Interviewer: The target is a TIGR03618 family F420-dependent PPOX class oxidoreductase from the Terrabacteria group.

Target sequence: MAYSAALEAFLAEPRNVMVAGIRKDGRPHLSPNWFFWDGERFYVSTTRKRVKYAIFRRDPRAELVVDDATGYRYVRVPATTEIREDVGANVSLFRAIREKHGRATPPDDQLAADLLADDRVLLVFTPTAPSSSWTSVGLT

Starting nanobody, numbered sequentially: DVQLVESGGGLVQPGGSLRLSCAASESTSTAAMDAWYRQGPGEQRELVAVIYIKDRPKYADSVKGRFTISRDNAKNMVYLLMSNLRPEDTAVYYCNRNGYAPWGQGTQVTVSS

Folding the sequences together gives this model.
Amino acid sequence: MAYSAALEAFLAEPRNVMVAGIRKDGRPHLSPNWFFWDGERFYVSTTRKRVKYAIFRRDPRAELVVDDATGYRYVRVPATTEIREDVGANVSLFRAIREKHGRATPPDDQLAADLLADDRVLLVFTPTAPSSSWTSVGLT
Amino acid sequence: DVQLVESGGGLVQPGGSLRLSCAASESTSTAAMDAWYRQGPGEQRELVAVIYIKDRPKYADSVKGRFTISRDNAKNMVYLLMSNLRPEDTAVYYCNRNGYAPWGQGTQVTVSS
Repeated sequence: MAYSAALEAFLAEPRNVMVAGIRKDGRPHLSPNWFFWDGERFYVSTTRKRVKYAIFRRDPRAELVVDDATGYRYVRVPATTEIREDVGANVSLFRAIREKHGRATPPDDQLAADLLADDRVLLVFTPTAPSSSWTSVGLT
Repeated sequence: DVQLVESGGGLVQPGGSLRLSCAASESTSTAAMDAWYRQGPGEQRELVAVIYIKDRPKYADSVKGRFTISRDNAKNMVYLLMSNLRPEDTAVYYCNRNGYAPWGQGTQVTVSS
């Protein structure tokens, strides 16, 4: 099966994703991020001032790891990245990221204004392989 | 801040049907995810069904073909249509939006043998 309820439930919990990118000099860059999984793609909110923005503007190759707090359960996902700069068009995804991590959110117009004021963009990670081929440990 | 209220549970015989409802207190843009979870006696809460932003549903294997998740954005409602119920489906059912942590009280479904 390409997806399982255990995998969907694991990704729906308020966990961080470790996002790996490739720096200009070829060294890895890792950062913990809040994320939302929509059954197809991973979404991460960042600002244009963060190093990961510059990294993924140059090189879309990414590796993602989502684990639990204990490290006994995780999934590793190879992905390619696009950047969506229109916060208003993506307000529902920004909301989902925040709500998953326990933050109440204002109505759409106010949320979009806040995102714009914070100089936010959306990193969109599309897995390069089906979920049946991802590395997963301890799930099910 | 959206509050979700579950209803529609009850006592049914095996093979019966129920429709659960989840009322949302306010409407915003279409939610990126609406889901139903359940928790049986002494068990951990498990994902039963999820519907994503493009109305793409996914189901646990144990309910696939028997349960249908749907939503009506005009009414701010999410539904779970349960058919061919089995004693194993006995649980408190909870709806959830976007993974937002406050869980409601849920609605009890009891399938008696």

Designer: Every structure and outcome here is computed, with no experimental confirmation.

Interviewer: The first round pairs T28K with R56Y. The binder's T28, in CDR1, grazes target R95 and D108, while R56, in CDR2, forms salt bridges with D38 and E40. What is the expected affinity change?

Designer: None to speak of, so the starting design stays. K28 pairs with target E99 and hydrogen-bonds to T105, but sits near the like-charged R95. Y56 hydrogen-bonds to E40 and gives up the salt bridges. Gains and losses may cancel.

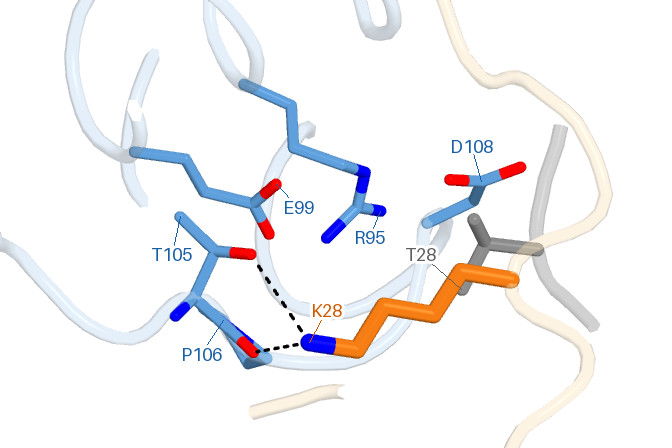
T28K beside target R95, E99, T105 and D108, with the old side chain gray, the new one orange and target residues blue. Dashes in these pictures mark polar contacts in a single prediction; the text goes by what most predictions agree on, which may be fewer bonds.

Interviewer: Next come I53T and Y100K. I53 in CDR2 brushes target D38 and S92, and Y100 in CDR3 rests against E99, G102 and A104. How do they alter the interaction?

Designer: It is predicted to be essentially unaltered, and neither is kept. T53 finds no lasting partner and the new lysine touches only target E99, suggesting that neither original side chain contributes much.

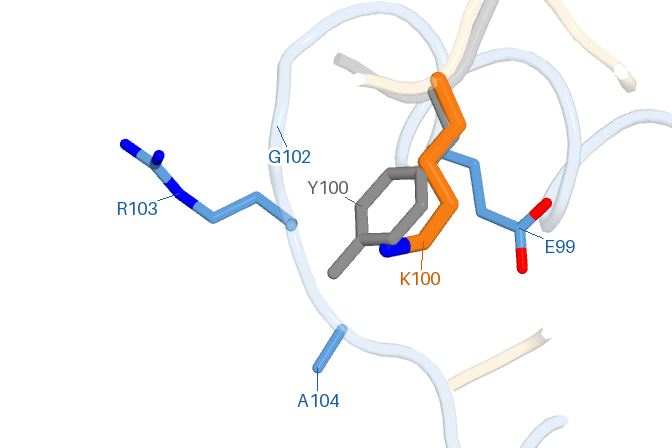
Y100K with target E99, G102 and A104.

Interviewer: In CDR1, A32 lies against target F36, and D34 has no stable target contact. Does A32P with D34L outperform the best design so far?

Designer: No, it is predicted to underperform badly, with no reliable binding arrangement. Proline may distort the loop beside F36, but the leucine could also be responsible.

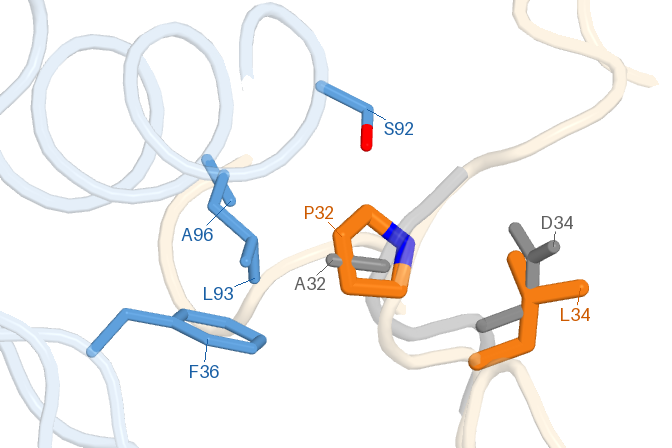
A32P and D34L near target F36, S92, L93 and A96.

Interviewer: M33 also leans on target F36. What affinity change is expected from M33L?

Designer: A large decrease, and the model cannot place the binder with confidence. Leucine is hydrophobic too, but its shorter, branched shape may fit poorly against that ring.

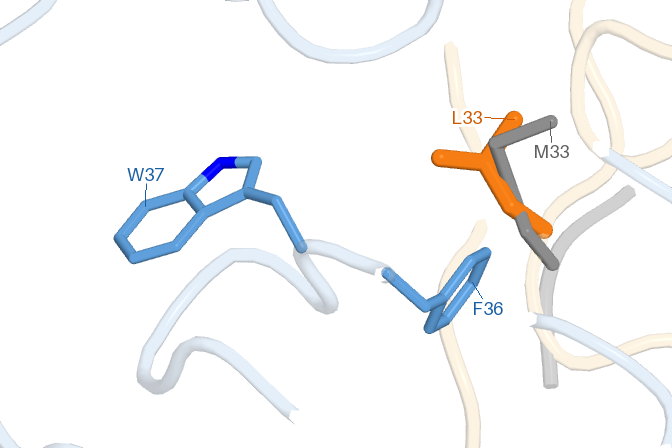
M33L beside target F36 and W37.

Interviewer: How does Y100F, at the tyrosine lying against target E99, G102 and A104, alter the interaction?

Designer: The prediction hardly moves, so the starting design stands. Phenylalanine still meets E99 and G102, and the hydroxyl appears dispensable.

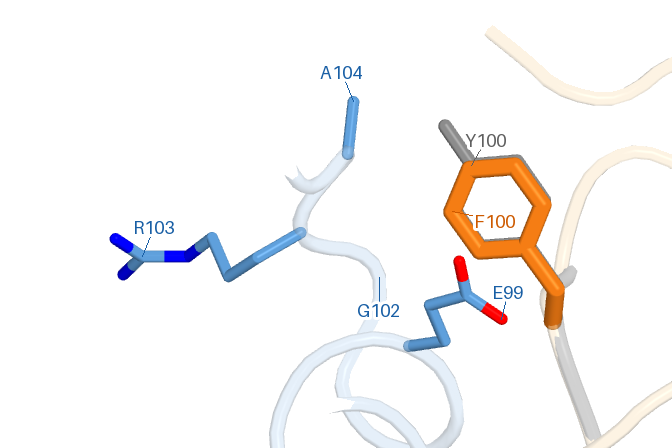
Y100F with target E99, G102 and A104.

Interviewer: Now M33R with A101R. M33 contacts target F36, while A101 in CDR3 has no regular partner. Does this beat the best design so far?

Designer: Yes, it is predicted to bind better, and both mutations carry forward. R33 stays against F36, perhaps because arginine, like methionine, is long and flexible. R101 adds a salt bridge to target E13. That is a plausible source of the gain, though neither mutation appears alone.

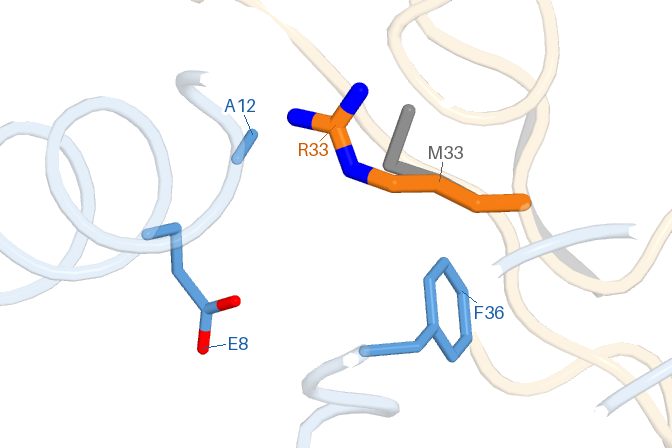
M33R near target E8, A12 and F36.

Interviewer: The next round combines Y52R and G99R. Y52 in CDR2 hydrogen-bonds to target E8 and lies over D38 and G39. The binder's G99 skims target A12, E99 and K100. What is the expected affinity change?

Designer: A steep decrease, with no dependable placement. Losing the ring could matter, as could crowding where the glycine sits.

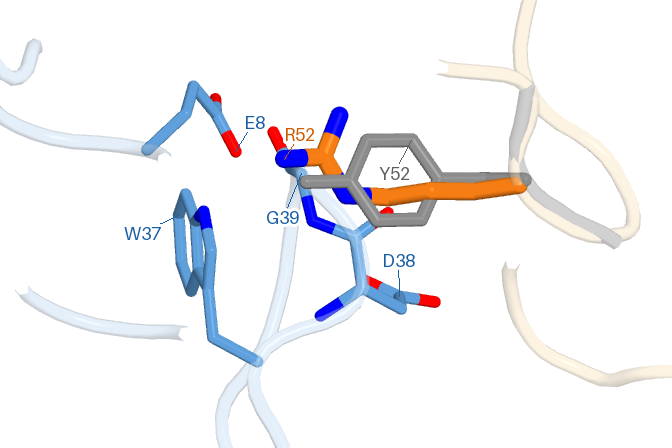
Y52R with target E8, D38 and G39, the variant laid onto the earlier design's pose.

Interviewer: How do S29W and Y52H alter the interaction? S29 in CDR1 hydrogen-bonds to target D108, and Y52 to E8.

Designer: The modelled interaction is greatly diminished, and the binder sits differently. W29 lies against target R95, while H52 bonds to the D38 backbone and touches E40. Both original hydrogen bonds disappear, and they may help set the orientation.

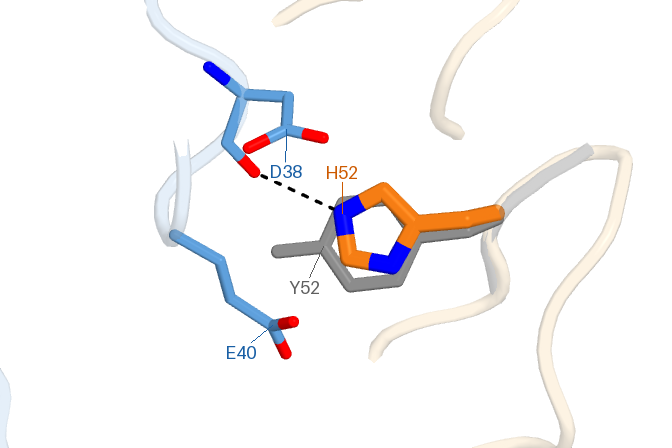
Y52H with target D38 and E40, the old binder laid onto the new pose.

Interviewer: R56 pairs with target D38 and E40 and bonds to the D38 backbone. Does R56K outperform the best design so far?

Designer: No, predicted binding is weaker. K56 holds no lasting contact, and Y52 loses its packing against target E8. Charge alone seems insufficient. Arginine's broad tip can make several hydrogen bonds, and even the earlier tyrosine reaches E40.

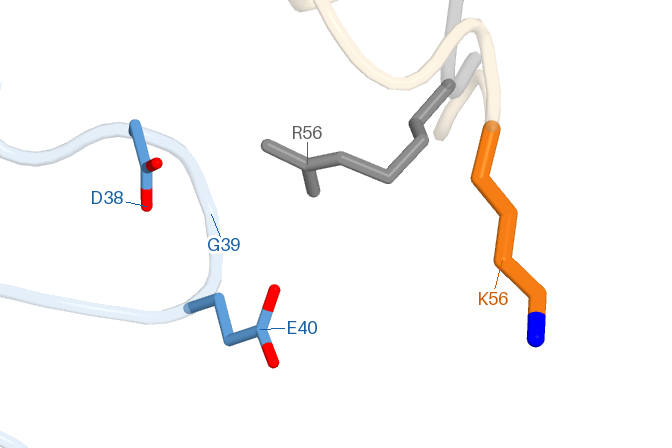
R56K beside target D38, G39 and E40.

Interviewer: What affinity change is expected from Y52V with R56I, replacing the residues that engage target E8 and the D38 to E40 loop?

Designer: A large decrease, with no trustworthy complex. Neither new side chain can form hydrogen bonds, which probably suits this acidic patch poorly.

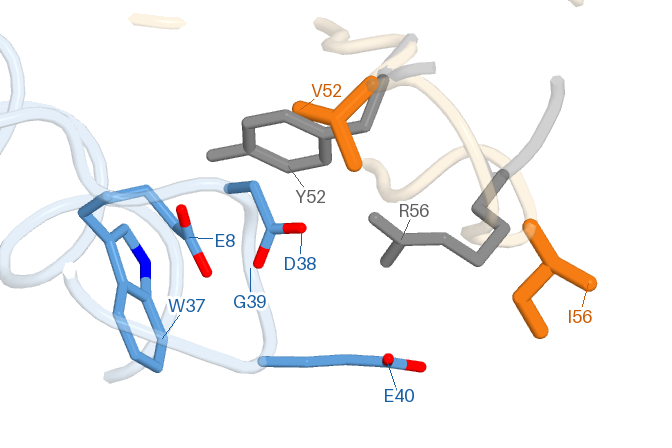
Y52V and R56I near target E8, D38 and E40, the variant laid onto the earlier design's pose.

Interviewer: I53 only just reaches target S92. How does I53L alter the interaction?

Designer: It is predicted to enhance it, and joins the best design so far. L53 settles against target L93, probably because branching farther from the backbone suits that hydrophobic contact. The binder's T30 gains a backbone hydrogen bond to S92, K58 meets G39, and Y52 packs against F36 instead of E8 while keeping its hydrogen bond.

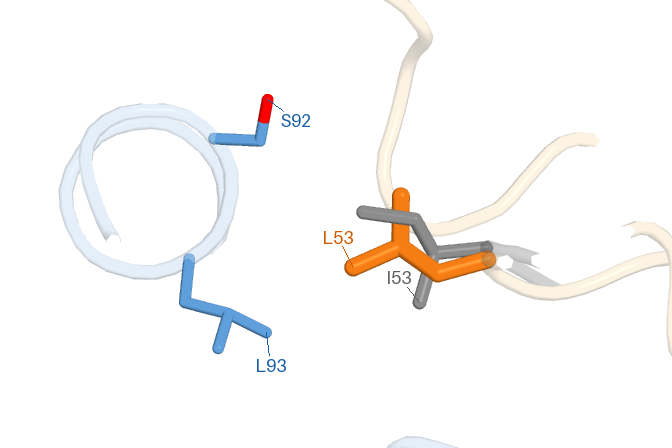
I53L with target S92 and L93.

Interviewer: Y52 now covers target F36, D38 and G39 and bonds to E8. Does Y52W do better?

Designer: No, it underperforms in the prediction. W52 bonds to the D38 backbone and touches E40, and the binder shifts. R33 leaves target F36 for E8, and the hydrogen bonds from S29 and T30 vanish. The larger ring apparently cannot reproduce tyrosine's fit.

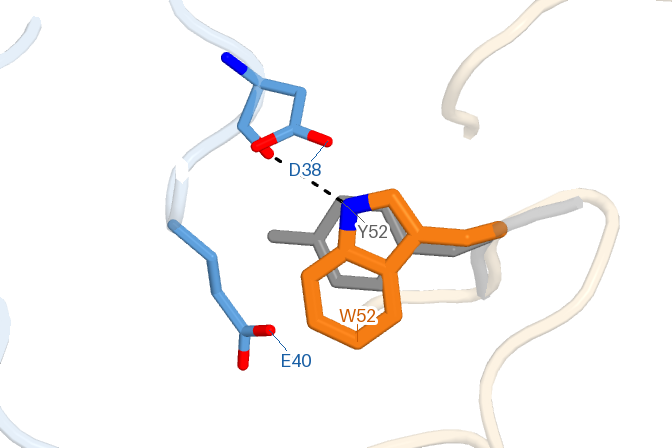
Y52W with target D38 and E40, the old binder laid onto the new pose.

Interviewer: Next are N98S and Y100H in CDR3. N98 touches target A96, hydrogen-bonds to E99 and pairs backbones with K100. Y100 lies against E99 and G102. What is the expected affinity change?

Designer: A decrease. S98 makes only glancing contacts, H100 meets target P14, and T30 loses its bond to S92. Since position 100 tolerates other substitutions, losing the asparagine's hydrogen bonds is the likelier cause, though it is not isolated.

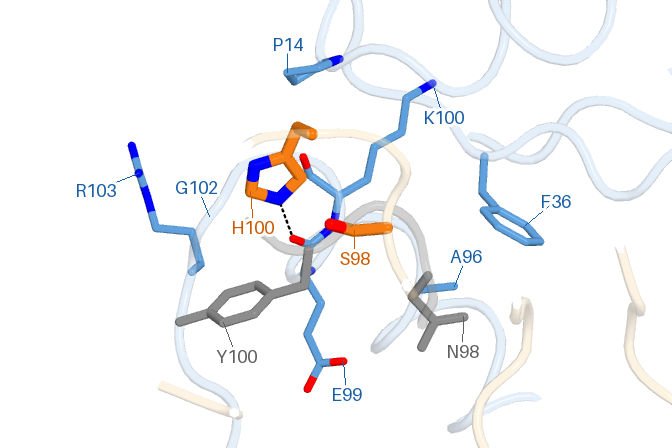
N98S and Y100H near target P14, A96, E99 and K100.

Interviewer: How do A31V and Y100G alter the interaction? A31 in CDR1 has no consistent partner, and Y100 still rests on target E99 and G102.

Designer: The computed interaction is enhanced, and both are kept. V31 has no lasting contact either, G100 only brushes target E99, and T30's bond to S92 goes. The contacts do not explain this gain.

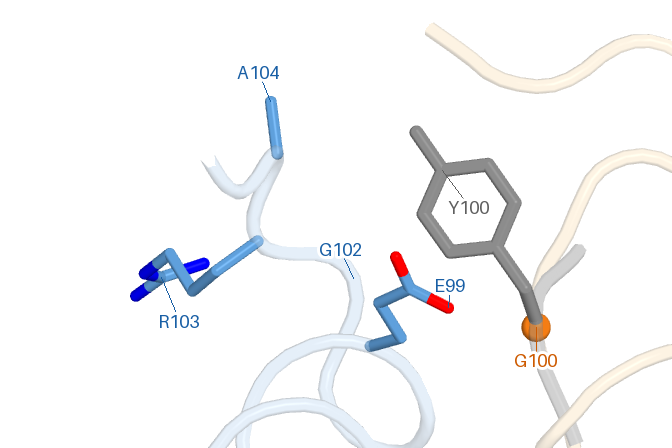
Y100G beside target E99, G102 and A104.

Interviewer: Y52 bonds to target E8 and covers F36, D38 and G39, while K58 in CDR2 touches E8 and G39. Does Y52R with K58L outperform the best design so far?

Designer: No, it is predicted to bind far more weakly. R52 forms a salt bridge with target E8 and bonds to Y3 and the D38 backbone, while L58 meets Y3 and E8. But L53 leaves L93, R56 releases D38, and the binder's D55 approaches the like-charged E40. The new contacts seem to cost more than they add.

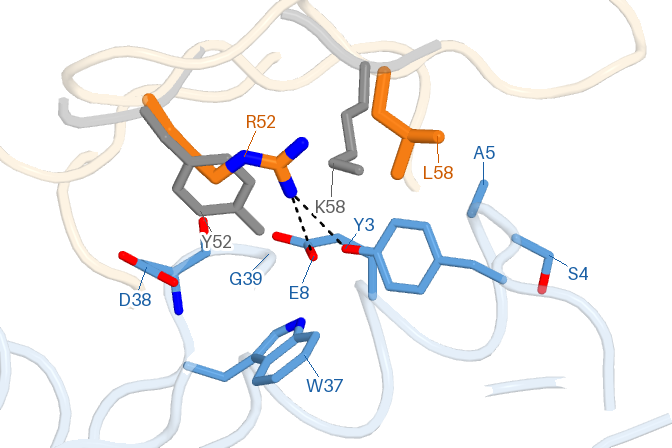
Y52R and K58L with target Y3, E8, D38 and G39.

Interviewer: Which design is best overall?

Designer: The one carrying A31V, M33R, I53L, Y100G and A101R. Its interface is modelled confidently, and its predicted binding is far better than the starting design's.

Final sequence: DVQLVESGGGLVQPGGSLRLSCAASESTSTVARDAWYRQGPGEQRELVAVIYLKDRPKYADSVKGRFTISRDNAKNMVYLLMSNLRPEDTAVYYCNRNGGRPWGQGTQVTVSS

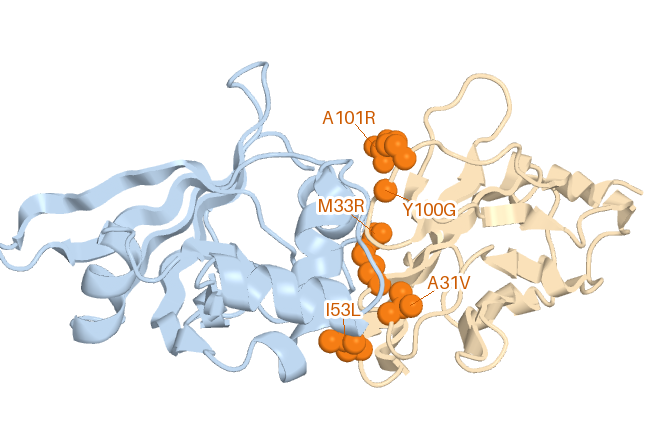
The final complex, with the target pale blue, the binder pale orange and side chains that differ from the start as orange spheres.

Interviewer: What does this target want from a binder?

Designer: The predictions favor tyrosine at 52, bonding to target E8 and covering F36, D38 and G39, with arginine at 56 engaging D38 and E40. They favor leucine at 53 against target L93, and a long, flexible side chain at 33 against F36. Arginine at 101, arriving together with R33, complements target E13.

The binder's N98, bonding to target E99 and K100, and S29, bonding to D108, look worth keeping, as do A32 and K58, although each changes only alongside another mutation. Position 100 needs no ring.

The predictions disfavor leucine at 33, lysine at 56, the A32P and D34L pair, and every variant that replaces Y52. On this acidic surface, added positive charge seems useful only where it leaves the existing fit intact.